# Designing a nanobody against FliT

The target is the flagellar protein FliT from a Gammaproteobacteria bacterium: MSYSEPLWSKVIMMTDKMLDHARQEHWPDVTVIESQRQVLIKQCFDSSTALSALATVRDNIMQVMRVDKEISQLCEKKRASIAIDLNGQRHSRKACQSYQQCG

The starting nanobody, numbered sequentially along its chain: QVQLVETGGGLVQAGGSLRLSCAASGNISSIDIMGWFRQAPGKQRELVAAILSIGIKAYADSVKGRFTISRDNTKGSVYLQMNSLKPEDTAVYYCAADLSFPSLTDYDYWGRGTQVTVSS

The two are predicted to dock like this:
């Protein structure tokens, strides 16, 4: 990528894998990938972002949030509700517990 | 309507630190982005740091590693911790806010500014 954002590309890829597993009702796999993804998301937020990259980073976050909302809706159809929060600690604990309850 | 008031400017020796505060009042729940701009005499105003309501922070290359922006969404306050200050950081610093993410150059709401002077 021209702005050297390989972490966000990996986050997006993991998010897509989560959706694929959620559609197949492989909820334990969603939980594992979500936990791994949260580590990378924390790394993205711990580093300084250049102003020139702010729009791209915002778009990446909004994409993750859109997919996570779809995963949450799939989970809610089965059983549990999920609140997705960009606060990494809170998002990680709540999402993992909720997806386990779907399965 | 959003009103912004900056505090914390002053005179500091090169290598020193200052912390700027921006108190926001009014319809602060609608703010999507807040930022710190600076303008030195005879120069164009420039954005040095920004923070989105969703928590994403960004910095101009000239201040990365030295400045840290933070926000208290419940109080509507935004802060700029400025470390390792250099004489070229001398400027009037403005707090600014916008209700939607802009192209990084035009914000709807501005404070009056606070002077920061860094002596060599």
């Amino acid at each position: 990528m021209s702005y050297s954002e390989p972490l966000w590309s990996k986050v997006i890829m993991m998010t897509d894998k989560m959706l694929d597993h959620a559609r197949q009702e492989h909820w334990p796999d969603v939980t594992v990938i979500e936990s791994q993804r949260q580590v990378l998301i924390k790394q993205c937020f711990d580093s300084s972002t250049a102003l020139s990259a702010l729009a791209t980073v915002r778009d990446n976050i909004m994409q993750v949030m859109r997919v996570d909302k779809e995963i949450s809706q799939l989970c809610e159809k089965k059983r549990a509700s999920i609140a997705i929060d960009l606060n990494g600690q809170r998002h990680s604990r709540k999402a993992c517990q909720s997806y386990q309850q779907c399965g | 309507q959003v009103q912004l008031v900056e505090t914390g400017g002053g005179l500091v020796q090169a290598g020193g630190s200052l912390r700027l505060s921006c108190a926001a009042s009014g319809n602060i729940s609608s703010i999507d982005i807040m930022g710190w701009f600076r303008q030195a005499p005879g120069k164009q105003r420039e954005l040095v740091a920004a923070i989105l309501s969703i928590g994403i922070k960004a910095y101009a290359d000239s201040v990365k590693g030295r400045f840290t922006i933070s926000r208290d969404n419940t109080k509507g306050s935004v802060y700029l911790q400025m470390n390792s200050l250099k004489p070229e950081d001398t400027a009037v610093y403005y707090c600014a806010a916008d209700l939607s993410f802009p192209s990084l150059t035009d914000y709807d709401y501005w404070g009056r500014g606070t002077q920061v002077t860094v002596s060599s």

All structures and binding outcomes here are computational predictions, and none comes from an experiment.

## 1. Binder positions 50, 55 and 56

What happens if CDR2 takes A to G at position 50, G to T at position 55 and I to K at position 56? The mutant is predicted to weaken binding, and the starting design remains the running best.

Binder I56 normally rests against target F45, L54, V57 and I61, while binder A50 only grazes the target and G55 makes no lasting contact. The mutant cannot be placed reliably. A charged lysine seems ill suited to that hydrophobic patch, though the other substitutions may contribute.

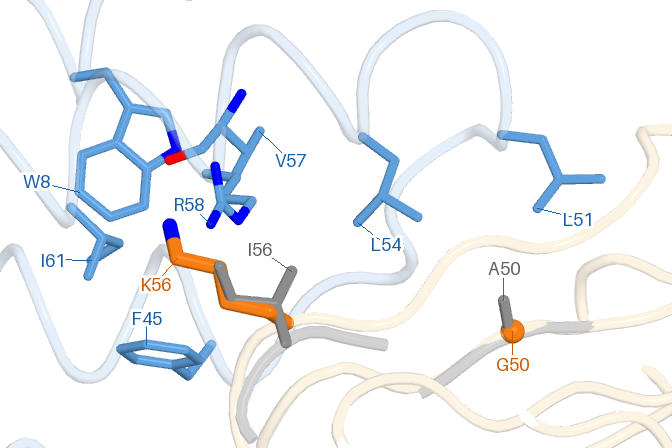
I56K and A50G are laid onto the earlier pose near target F45, L54, V57 and I61, with old side chains gray, new ones orange and target residues blue. Only one of the repeated predictions is pictured each time, with dashes for its possible hydrogen bonds; the text follows the consensus of the predictions, so the two can differ.

## 2. Binder positions 32, 59 and 101

How about D to I at position 32, Y to H at position 59 and F to M at position 101? These substitutions are expected to help, and the mutant becomes the running best.

The nanobody shifts. In CDR1, D32 only brushed target R58, whereas I32 lies against R58 and M65. In CDR3, F101 contacted target L54, A55 and R58, but M101 meets target D59. Binder H59 loses the backbone hydrogen bonds Y59 made with target T49 and L51.

Elsewhere, binder L52 gains target V57 and I61, binder I54 gains W8, and binder I56 leaves F45. The added hydrophobic contact may outweigh the losses, but no substitution can be credited alone.

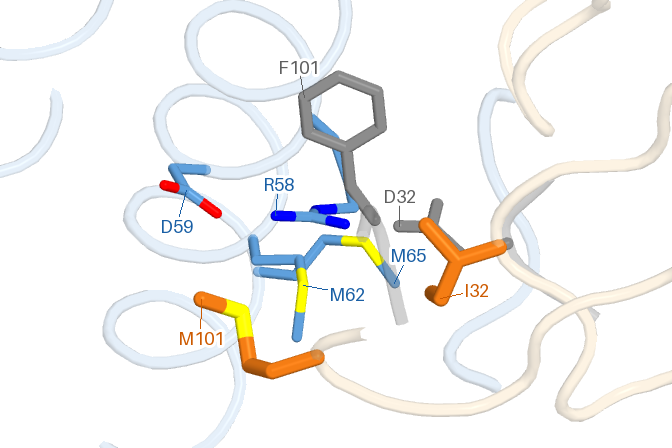
F101M and D32I appear near target R58, D59, M62 and M65, with the old binder laid onto the new pose.

## 3. Binder position 98

What does D to A at position 98 do? It is predicted to strengthen binding, so it is carried forward.

Binder D98 hardly reached target R58, and A98 has no steady contact, so the effect is probably indirect. The pose moves again: binder I56 now meets target I41 and F45, and binder H59 hydrogen-bonds to the backbone of target S47. Binder L52 gives up target V57 and R58, and binder I54 gives up W8. Removing the carboxylate may let CDR3 settle differently and reseat CDR2.

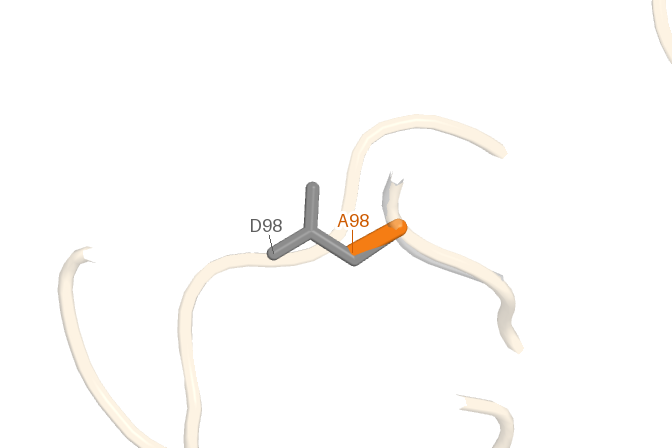
D98A is shown with the old binder laid onto the new pose and no target residue close enough to draw.

## 4. Binder positions 52 and 104

Now take L to F at position 52 and L to F at position 104: how do two aromatic rings fare? The pair is expected to hurt, and both leucines stay.

Binder F52 keeps target I61 and M65 and adds L54, while F104 touches target L54 and A55 just as leucine did. Binder K64 gains target A50, but binder H59 loses its bond to target S47. These contacts do not clearly explain the decline. The rigid rings may simply fit less well.

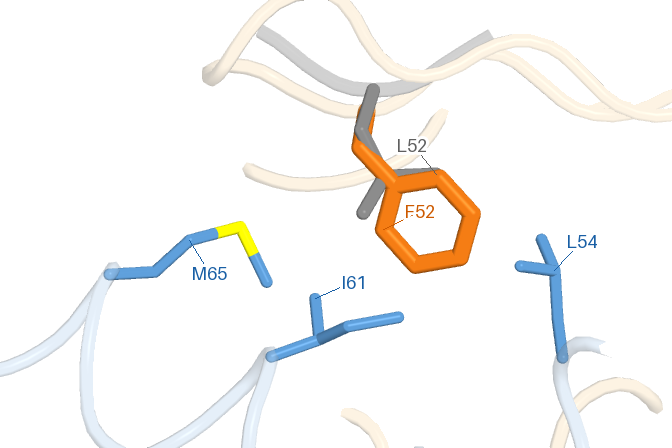
L52F is shown with target L54, I61 and M65.

## 5. Binder positions 59 and 102

What follows from H to F at position 59 and P to L at position 102? Predicted binding is essentially unchanged, and neither is kept.

Phenylalanine cannot reproduce the histidine's hydrogen bond to target S47, yet it still lies against that residue and keeps the backbone bonds to target T49 and L51, which the running best has regained. Binder position 102 bonds to target R58 through its backbone either way. Reliance on main-chain atoms may explain the tolerance.

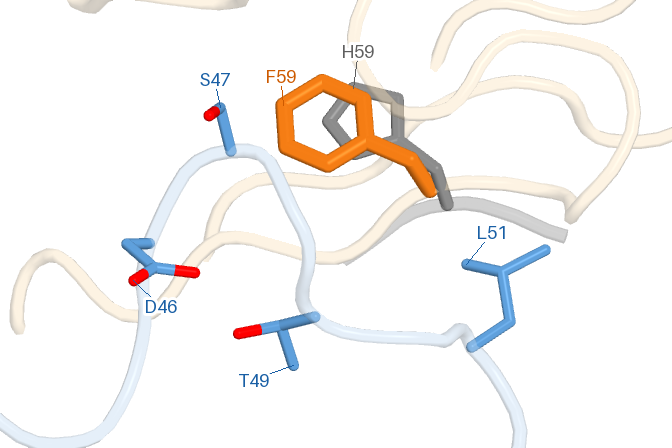
H59F is shown beside target D46, S47, T49 and L51.

## 6. Binder positions 57 and 58

What comes of K to T at position 57 and A to G at position 58? Together they are predicted to strengthen binding greatly, making this mutant the running best.

Binder K57 skimmed target D46 and T49, and T57 also lightly touches S47 and L54. Binder A58 sat against target T49, L51 and L54, which G58 only grazes. Farther off, the backbone of binder L99 gains a hydrogen bond to target K69, while binder I32 leaves target M65 and binder K64 leaves target S48.

The local contacts hardly account for so large a gain. Smaller residues beside the target's loop may let the whole nanobody sit better, though their separate effects are unknown.

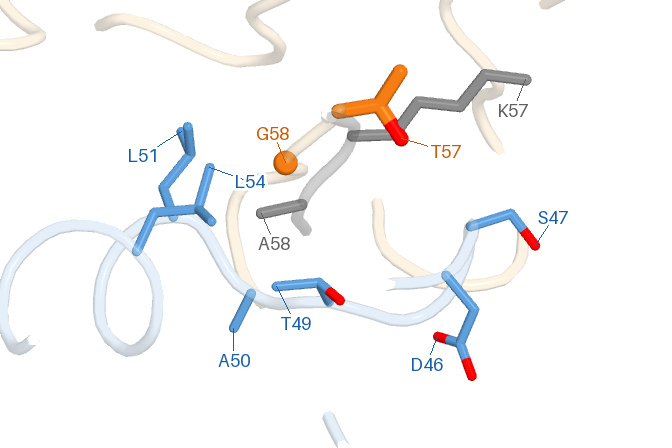
A58G and K57T are shown with target D46, S47, T49, A50, L51 and L54.

## 7. Binder positions 33 and 100

How does the binder respond to I to L at position 33 and S to D at position 100? A severe weakening of binding is predicted, and both are dropped.

Neither original residue holds a steady contact, yet the mutant has no dependable pose. Contacts offer no explanation, although either substitution could alter the shape of a binding loop.

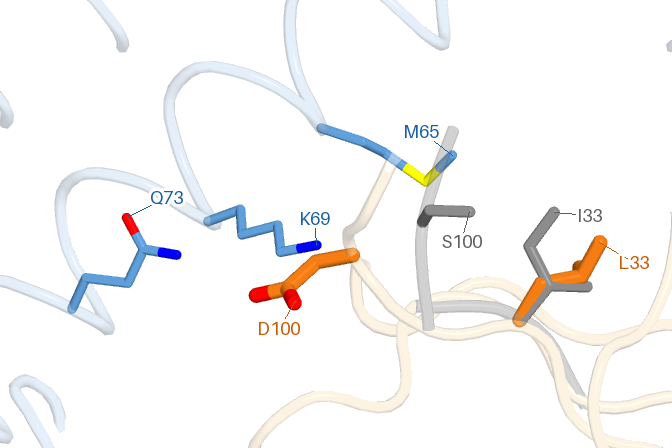
I33L and S100D are laid onto the earlier pose, with target M65, K69 and Q73.

## 8. Binder position 105

What about T to D at position 105? It is expected to make little difference, and threonine stays.

Neither residue engages the target consistently. This part of CDR3 probably faces solvent, where a charge is easily accommodated.

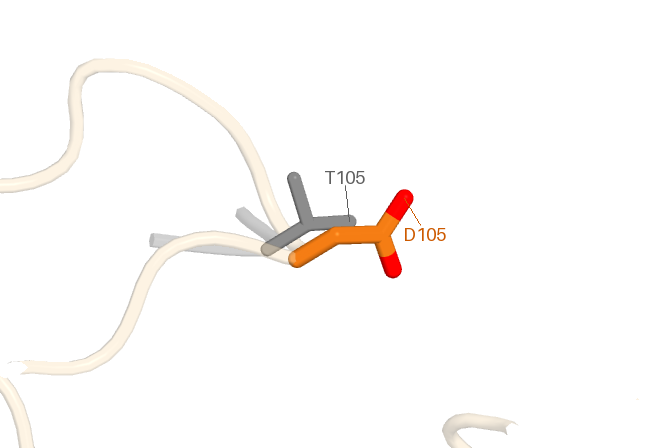
T105D is shown with no target residue near enough to draw.

## 9. Binder position 104

What is the effect of L to Y at position 104? This substitution is expected to hurt badly, so leucine remains.

Binder L104 covers target L54 and A55, and with tyrosine no convincing complex emerges. The earlier phenylalanine kept those contacts, albeit in a mutant also predicted to bind less well. The site may accept a ring poorly, and a ring with a polar hydroxyl worse still.

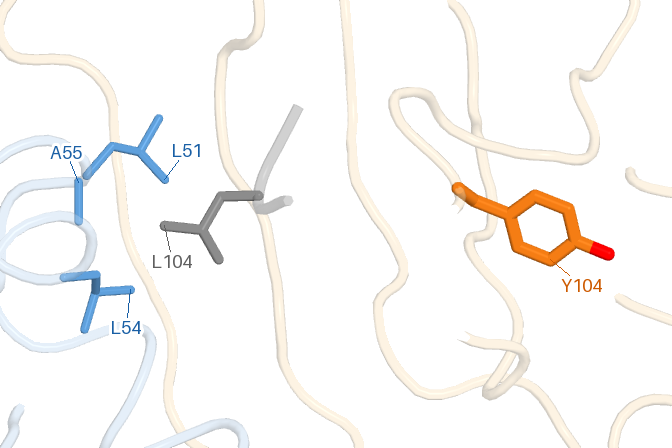
L104Y is laid onto the earlier pose beside target L51, L54 and A55.

## 10. Binder position 54

Where does I to P at position 54 lead? It is predicted to weaken binding sharply and is not retained.

Binder I54 nestles against target I41, V64 and M65, and its backbone hydrogen-bonds to target Q38. The mutant's position is uncertain. Proline has less reach, constrains the backbone and lacks an amide hydrogen, so it could disturb both kinds of contact.

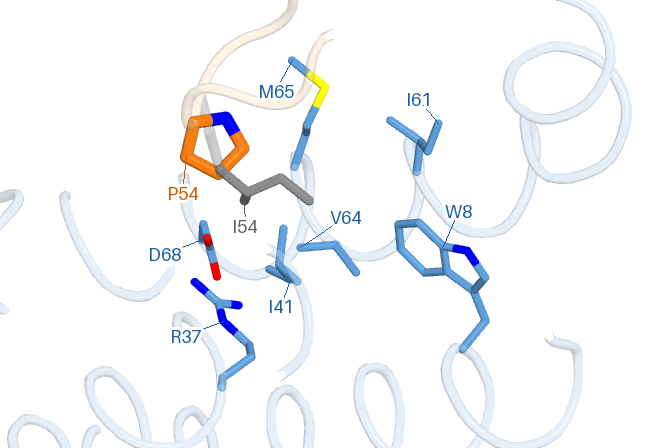
I54P is shown among target W8, R37, I41, I61, V64, M65 and D68.

## 11. Binder positions 33, 53 and 104

What if we combine I to D at position 33, S to Y at position 53 and L to G at position 104? The combination is expected to hurt greatly, and the running best stands.

No reliable pose is found. Glycine removes the side chain that covered target L54 and A55, a plausible cost. But binder S53, which brushed target M65, becomes much bulkier, and the noncontacting binder I33 becomes charged, so the cause cannot be isolated.

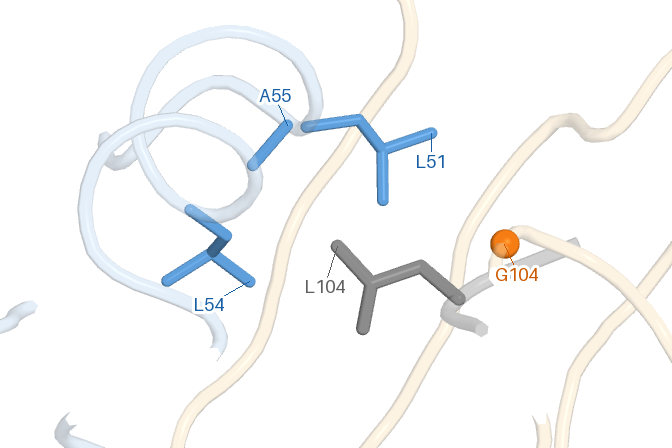
L104G is laid onto the earlier pose near target L51, L54 and A55.

## 12. Binder positions 56 and 57

How do I to Y at position 56 and T to L at position 57 perform? They are predicted to weaken binding substantially and are set aside.

Binder I56 fits among target I41, F45, L54 and I61, while T57 skims the neighboring loop. The mutant cannot be positioned with confidence. Either larger side chain could crowd this region.

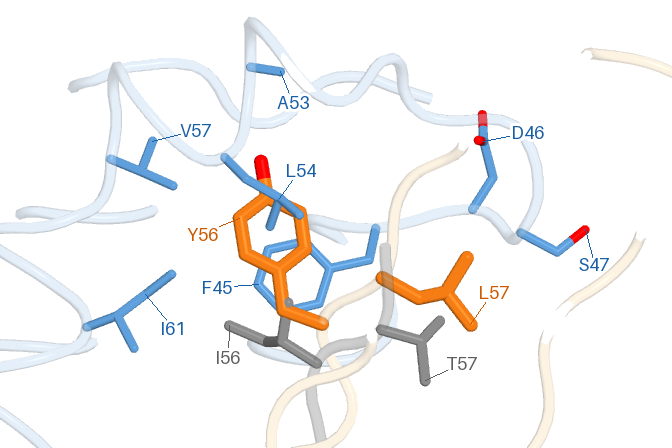
I56Y and T57L are shown with target F45, D46, S47, L54, V57 and I61.

## 13. Binder positions 57, 101 and 102

What results from T to F at position 57, M to Y at position 101 and P to L at position 102? Much weaker binding is predicted, so none is carried forward.

Binder F57 presses against target D46, S47 and S48 and forms backbone bonds with S47 and T49. But the pose shifts, and Y101 loses the methionine's contacts with target M62 and M65. Binder L102 grazes target M62 where P102 grazed R58. Binder L52 and I54 both leave target M65, and I54 also leaves I41. The new loop contacts apparently cannot repay the hydrophobic contact lost on the helices.

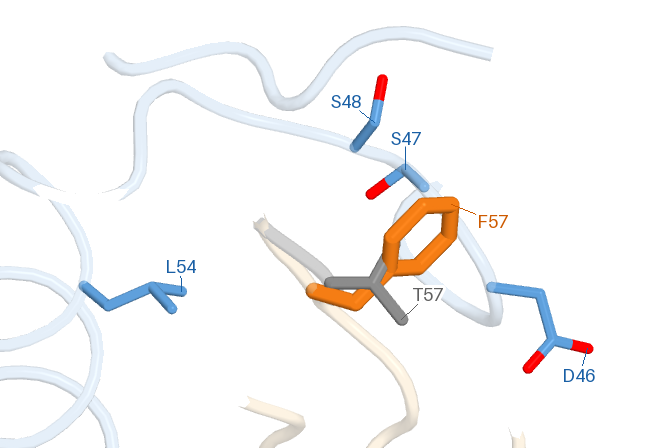
T57F appears beside target D46, S47, S48 and L54, with the old binder laid onto the new pose.

## 14. Binder positions 52 and 54

What about L to I at position 52 with I to V at position 54? These are expected to hurt considerably, and the running best is unchanged.

Binder I52 still meets target I61 and M65. The shorter V54, however, only brushes target I41, V64 and M65 and loses the bond to Q38. Binder L99 also loses its bond to target K69. New contacts from binder I32, I56 and H59 to target M65, W8 and S47, respectively, do not appear to compensate. Reach at position 54 probably matters, though both substitutions came together.

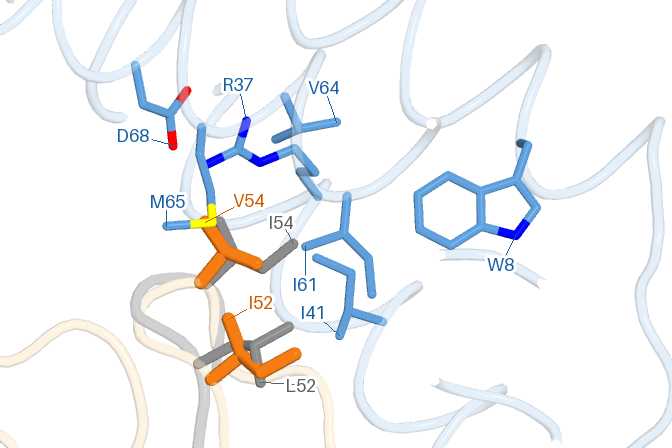
I54V and L52I are shown with target W8, R37, I41, I61, V64, M65 and D68.

## 15. Binder positions 33, 56 and 57

What do I to F at position 33, I to L at position 56 and T to R at position 57 bring? They are predicted to weaken binding drastically, and all are discarded.

The complex is too uncertain to yield contacts. Leucine changes the branching that binder I56 presents to target I41, F45, L54 and I61, arginine adds length and charge beside the target's loop, and phenylalanine enlarges a noncontacting CDR1 residue. Any could be responsible.

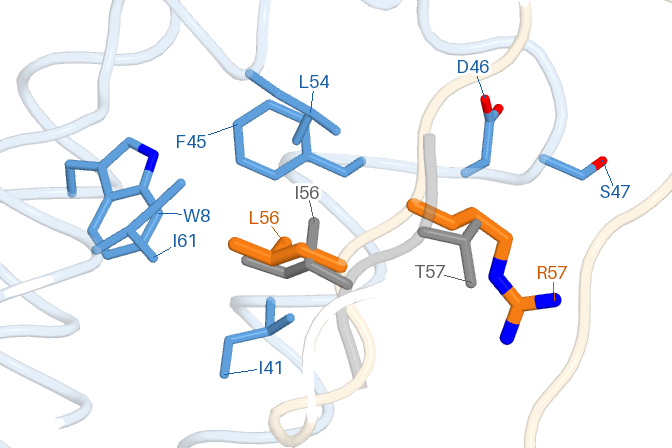
I56L and T57R are shown with target W8, I41, F45, D46, S47, L54 and I61.

## 16. Binder positions 54, 103 and 104

How does the design fare with I to W at position 54, S to T at position 103 and L to Y at position 104? This mutant is expected to hurt binding severely and is not kept.

It has no trustworthy pose. Tryptophan may overfill the space by target I41, V64 and M65, while binder S103 only grazed target R58. Since Y104 alone already produced a large predicted loss, we learn little about the other two substitutions.

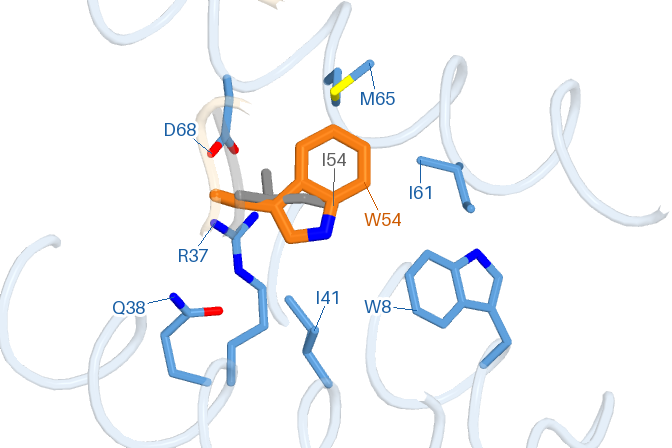
I54W is laid onto the earlier pose among target W8, R37, Q38, I41, I61, M65 and D68.

## What the predictions favor against FliT

The overall best is mutant 6, with a confidently modelled interface and much stronger predicted binding than the start. It carries I32, T57, G58, H59, A98 and M101: QVQLVETGGGLVQAGGSLRLSCAASGNISSIIIMGWFRQAPGKQRELVAAILSIGITGHADSVKGRFTISRDNTKGSVYLQMNSLKPEDTAVYYCAAALSMPSLTDYDYWGRGTQVTVSS

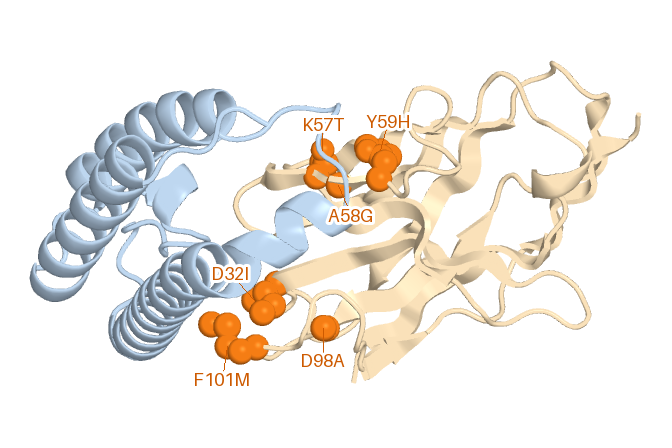
The final complex shows the target in pale blue, the binder in pale orange and the side chains that differ from the start as orange spheres.

The predictions favor medium-sized hydrophobic side chains against FliT's helices. In CDR2, binder L52 covers target I61 and M65, binder I54 covers target I41, V64 and M65, and binder I56 covers target I41, F45, L54 and I61. In CDR3, binder M101 meets target M62 and M65, and binder L104 meets target L54 and A55. Framework L47 adds contact with target L51.

The modelled hydrogen bonds rely heavily on backbone atoms: binder I54 to target Q38, binder L99 to target K69, and binder H59 to target S47, T49 and L51. Small residues are favored at binder positions 57 and 58, as is alanine over aspartate at 98, while 59, 102 and 105 tolerate some change.

The predictions argue against proline at binder position 54 and tyrosine at 104. Less certainly, because the substitutions came in groups, they disfavor shortening I54, replacing I33 or I56, enlarging T57, and putting aromatic rings in place of the aliphatic contact residues.